Scientist: The target is the regulatory protein ArsR from endosymbiont GvMRE of Glomus versiforme, possibly just one domain of it: MRQFIFRYDPQESLEKLRKDVKHAIRTKEKQVEPRNLIVTNDIRVFYQVVNENRLELFACLKDKQPANLQKLSQLLHRDQKEVERDVQSLVDLGIVKLKKQGQEIKPIALYEKIVFDFGANKVKEQERLITSSLGA

The starting binder is this nanobody: DVQLQASGGGSVQAGGSLRLSCVASQNISDFFSLGWYRQVPGSQRERVALILNDIPLYAGSVEGRFTISRDNAKNSIYLQMNNLKPEDSAVYYCRAADFDSYWGQGTQVTVSS

Where does it sit?

Colleague: Against a largely helical surface that includes target V45, V49, R85, Q88, D92 and L93, and along the neighbouring strand from L37 to T40. All three CDRs and some framework residues take part. Numbering runs sequentially along each chain, with no antibody scheme. The structures and binding effects here all come from computation, not measurement.

Scientist: The first trial is F32→Y in CDR1, where the phenylalanine rests against target R85, Q88 and S89. What does a hydroxyl do?

Colleague: The variant ranks about the same, so the start remains the working design. Tyrosine keeps target R85 and Q88 but loses S89. The shared ring probably does most of the work.

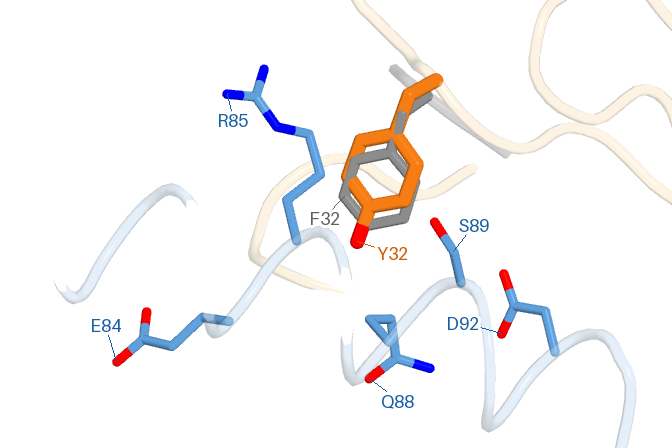
Swap F32→Y near target R85, Q88 and S89, with the old side chain gray, the new one orange and target residues blue. These views use one predicted model apiece and draw its polar contacts as dashes; only those that persist from model to model count as bonds in the text.

Scientist: In CDR2, binder N53 hydrogen-bonds to target R54. What about N53→P?

Colleague: It is predicted to impair binding greatly, and we keep asparagine. No reliable pose emerges. Proline's side chain cannot make that bond, and its ring may also distort the loop.

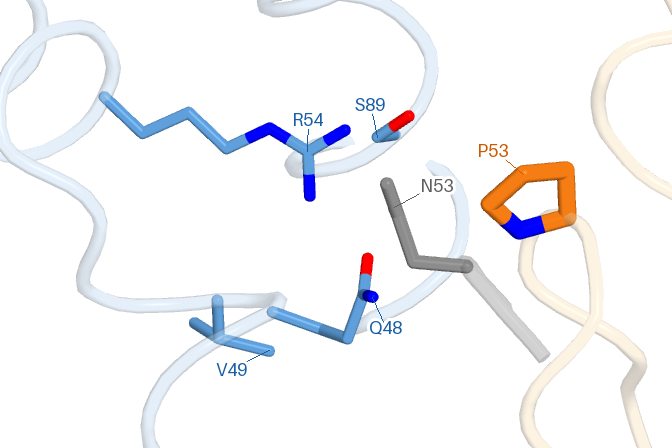
Swap N53→P, with target Q48, V49 and R54.

Scientist: Binder S33, in CDR1, hydrogen-bonds to target D92. Can S33→Q do that job?

Colleague: It ranks far worse, so serine stays. The model cannot place this variant with confidence. Glutamine can donate hydrogen bonds too, but it is probably too long for the space beside the aspartate.

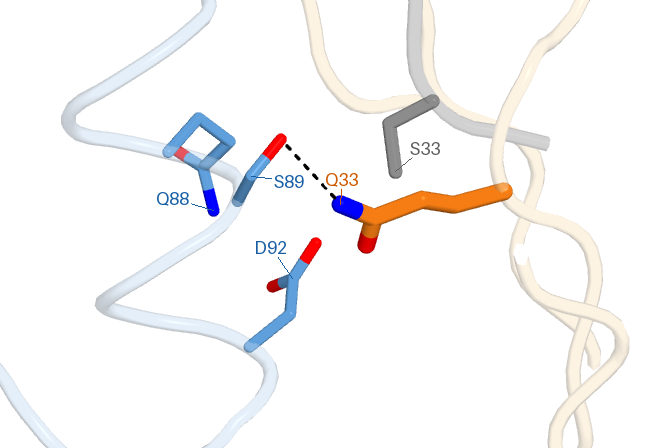
Swap S33→Q, with target Q88, S89 and D92.

Scientist: Target D92 also forms a salt bridge with binder R95 in CDR3. What happens with R95→Q?

Colleague: That gives a much poorer predicted binder, again without a dependable pose, and we keep arginine. A shorter, neutral side chain likely leaves the aspartate's charge uncompensated at the interface.

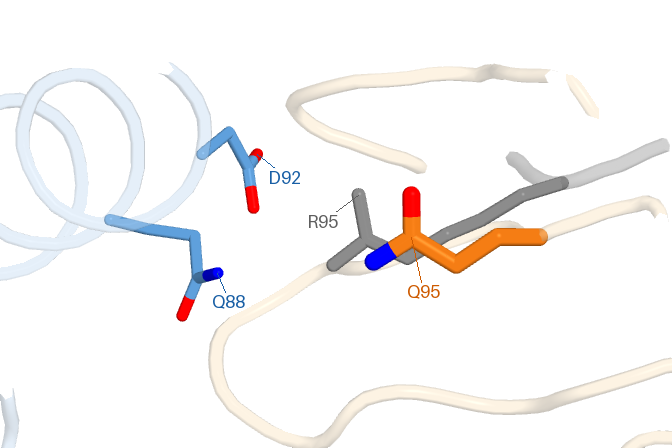
Swap R95→Q, with target Q88 and D92.

Scientist: Binder L52, in CDR2, lies against target S89 and L93. How does L52→V fare?

Colleague: Far worse in the ranking, so the working design is unchanged. Its placement is too uncertain to read contacts from. Valine is a carbon smaller and may fall short of the target's hydrophobic surface.

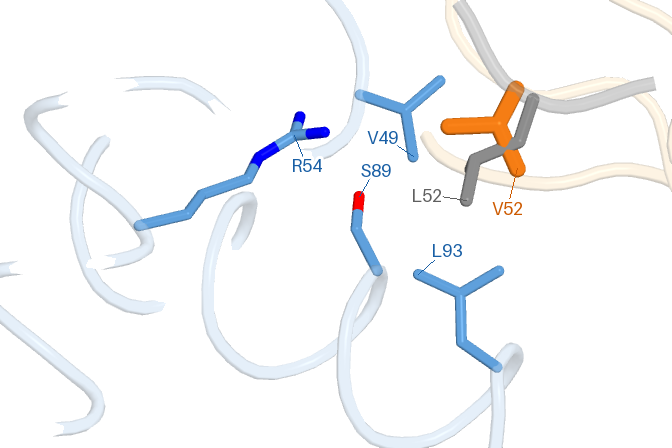
Swap L52→V, with target V49, S89 and L93.

Scientist: And L52→I, replacing that same leucine beside target S89 and L93?

Colleague: It is predicted to improve binding and becomes the working design. Isoleucine keeps target L93 and trades S89 for the nonpolar V49. Elsewhere, binder R47 gains a hydrogen bond to the backbone of target R35, binder N53 meets target Q48, and binder E63 is no longer close to the like-charged target E15. Valine and isoleucine both branch near the backbone, so the difference between them is probably reach.

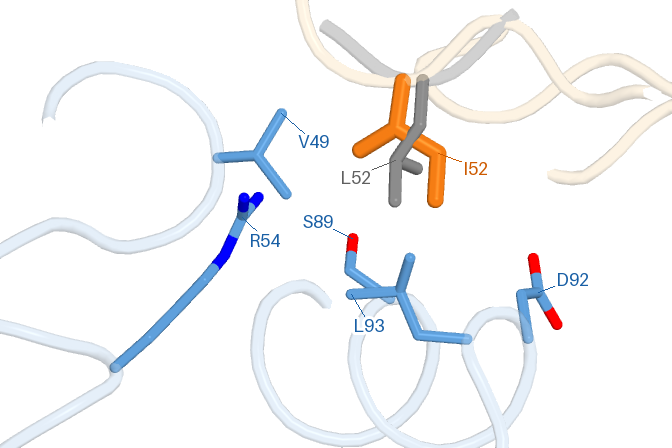
Swap L52→I, with target V49, S89 and L93.

Scientist: In this background, binder F32 touches target R85 and Q88. What does F32→Y do now?

Colleague: This time it ranks worse, and phenylalanine stays. Tyrosine retains only target R85. The hydroxyl gains no bond in either background, and a small shift in pose may have made it harder to accommodate. A neutral swap need not stay neutral as the design changes.

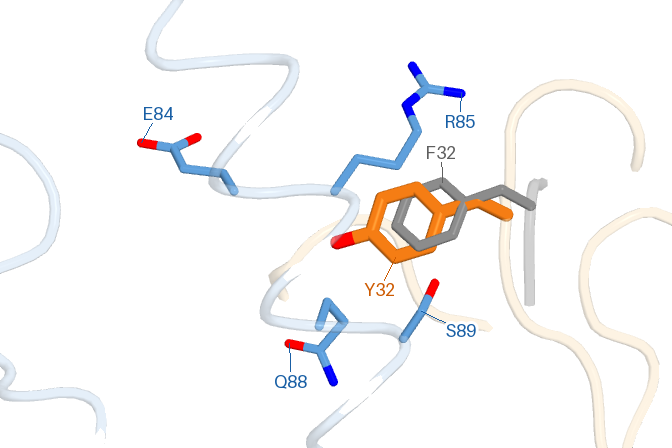
Swap F32→Y in the I52 background, with target R85 and Q88.

Scientist: Binder I55, in CDR2, sits against target D42, R44, V45 and V49. What comes of I55→L?

Colleague: A better predicted binder, which we carry forward. Leucine holds those contacts and adds target Q48, which binder N53 stops leaning on. Binder L57 also leaves target T40 and reaches F6 and L93. Moving the branch outward seems to let the loop settle into more hydrophobic surroundings.

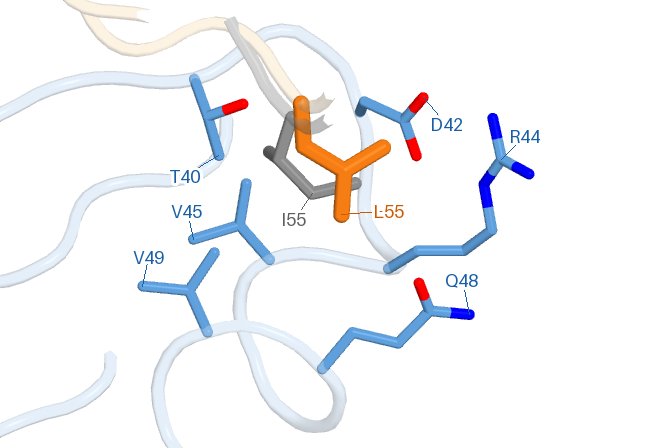
Swap I55→L, with target R44, V45, Q48 and V49.

Scientist: Binder S29, in CDR1, has no lasting contact with the target. What does S29→P do?

Colleague: It ranks better and joins the working design. Proline makes no steady contact either, but other residues shift. Binder F31 takes over from F32 against target R85, binder I52 reaches target S89, and binder A97 meets target Q88, while binder L55 loses target D42. Proline restricts the backbone, so it may hold CDR1 in a favorable shape.

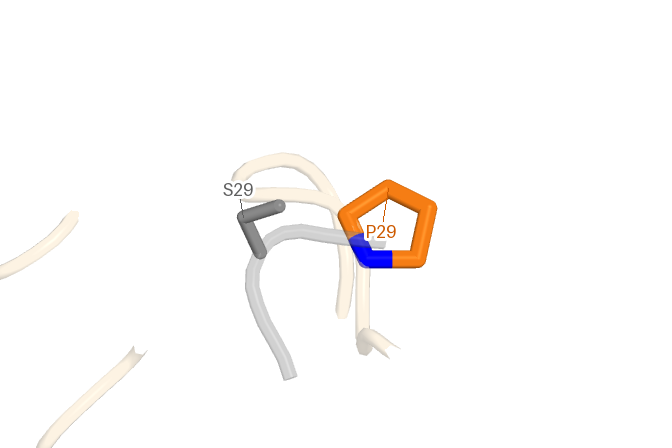
Swap S29→P, with no target residue near enough to draw.

Scientist: In CDR2, the backbone of binder P56 hydrogen-bonds to target T40. How about P56→Y?

Colleague: It is predicted to impair binding sharply, so proline stays. The backbone bond survives, but binder I52 loses target S89, binder L57 loses target L93, and binder N53 loses a hydrogen bond that the working design makes to the backbone of target Q48. Proline may be shaping the loop for its neighbours.

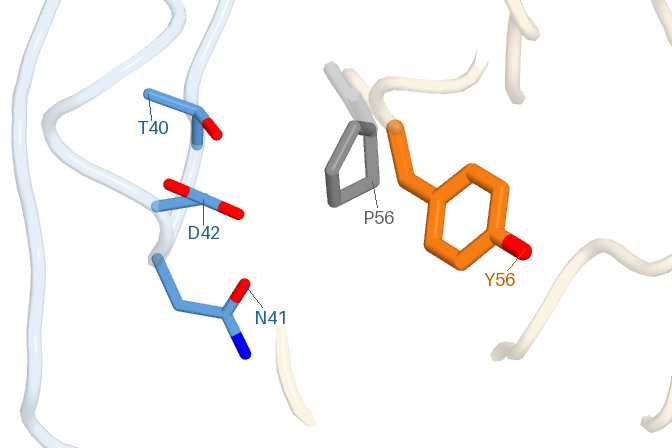
Swap P56→Y, with target T40, N41 and D42.

Scientist: Binder L57, also in CDR2, nestles among target F6, I38, V45 and L93. What about L57→I?

Colleague: It ranks far worse, and we keep leucine. Isoleucine holds target I38, V45 and L93 but exchanges F6 for V49, and binder R47 comes away from target I38. The size is the same, so this pocket apparently selects for shape, though the contacts hardly explain so large a drop.

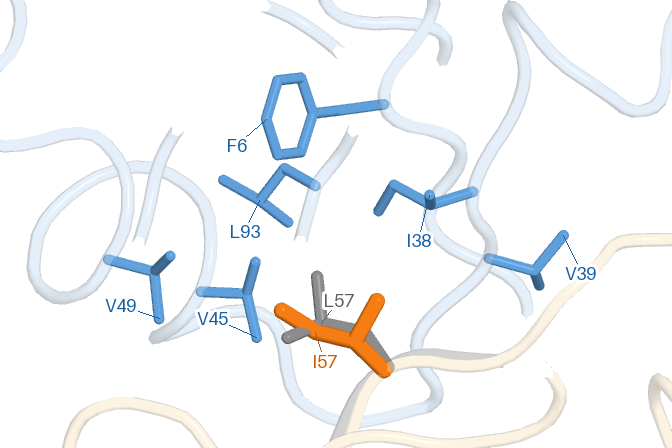
Swap L57→I, with target F6, I38, V45, V49 and L93.

Scientist: And L57→N, in that same cluster of target F6, I38, V45 and L93?

Colleague: It is a far poorer predicted binder, with no trustworthy pose, so leucine remains. Asparagine has a similar outline, but burying an amide among nonpolar side chains is probably costly. The pocket seems to need both leucine's shape and its hydrophobicity.

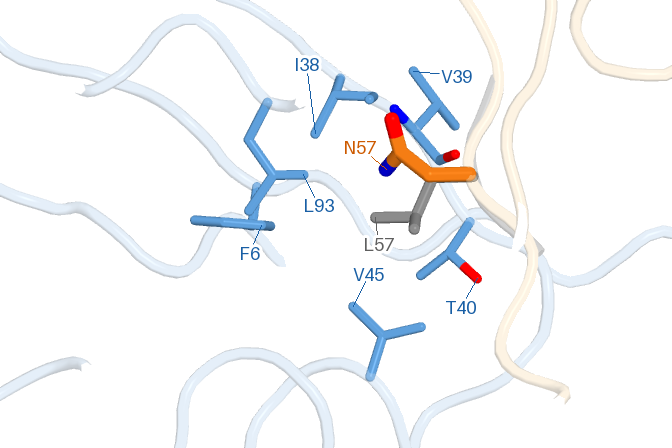
Swap L57→N laid onto the earlier design's pose, with target F6, I38, V45 and L93.

Scientist: Back to binder P56 and its backbone bond to target T40. How does P56→F compare?

Colleague: It ranks worse than the working design, though less drastically than tyrosine, and is set aside. The backbone bond persists, and binder I52, N53 and L57 lose the same contacts as with tyrosine. Binder R47 picks up a bond to the backbone of target R35. Both aromatics fit the idea that the loop relies on proline's constraint.

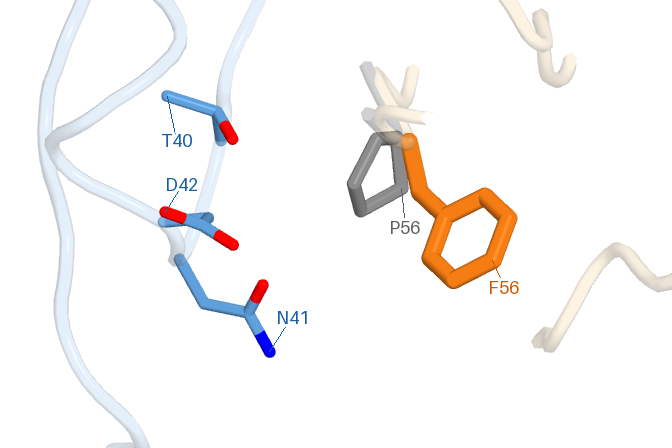
Swap P56→F, with target T40, N41 and D42.

Scientist: In CDR3, binder A97 touches target Q88. What is the effect of A97→P?

Colleague: It is predicted to impair binding severely, and alanine stays. The model finds no convincing pose. Proline removes a backbone NH and restricts the chain, which could disturb nearby binder R95 and F99.

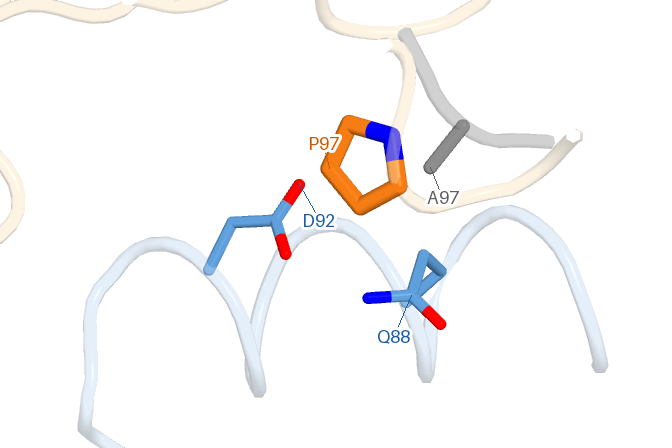
Swap A97→P laid onto the earlier design's pose, with target Q88 and D92.

Scientist: Binder D98, also in CDR3, only grazes target E84, R85 and Q88. What about D98→I?

Colleague: It ranks far worse and is not kept. Isoleucine lies against target R85, and binder R47 gains the backbone bond to target R35, but binder I52 loses target S89 and binder N53 loses its bond to target Q48. Aspartate may suit this charged, polar edge better, or help shape CDR3. The contacts don't settle which.

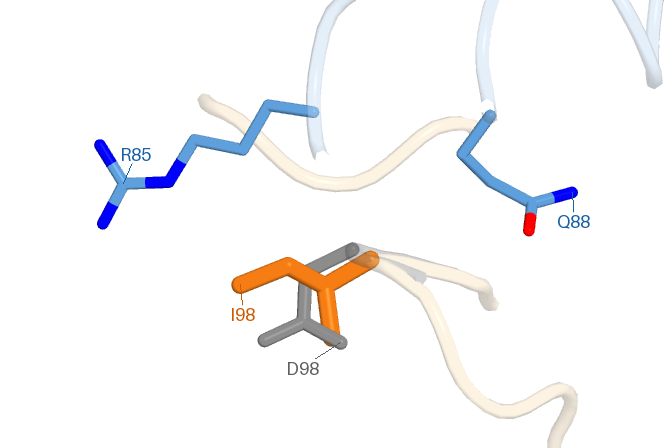
Swap D98→I, with target R85 and Q88.

Scientist: Which design is best overall?

Colleague: The one carrying S29→P/L52→I/I55→L, which ranks far better than the start and has a confidently modelled interface: DVQLQASGGGSVQAGGSLRLSCVASQNIPDFFSLGWYRQVPGSQRERVALIINDLPLYAGSVEGRFTISRDNAKNSIYLQMNNLKPEDSAVYYCRAADFDSYWGQGTQVTVSS

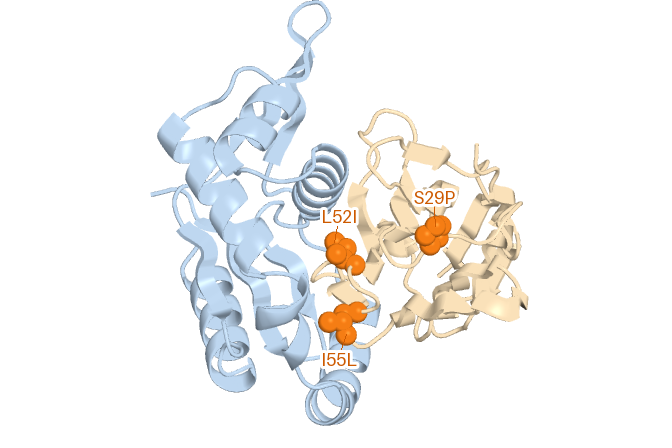
The whole final complex, with the target pale blue, the binder pale orange and side chains that differ from the start as orange spheres.

Scientist: So what does this target want from a binder?

Colleague: The predictions favor a closely fitted hydrophobic CDR2, with binder I52, L55 and L57 covering the patch formed by target F6, I38, V45, V49 and L93. Branching matters, and the preferred isomer differs by position. They also favor giving target D92 a short hydrogen-bond donor, binder S33, and a positive partner, binder R95. Binder N53 bonds to target R54 and Q48, while the backbones of binder P56 and Y58 engage the target strand at T40 and V39.

On the binder's loops, the predictions favor proline at 29 and 56, phenylalanine at 32, alanine at 97 and aspartate at 98. They argue against proline at 53 or 97, aromatics at 56, valine at 52, isoleucine at 57 or 98, glutamine at 33 or 95, and a polar amide in the pocket that binder L57 fills.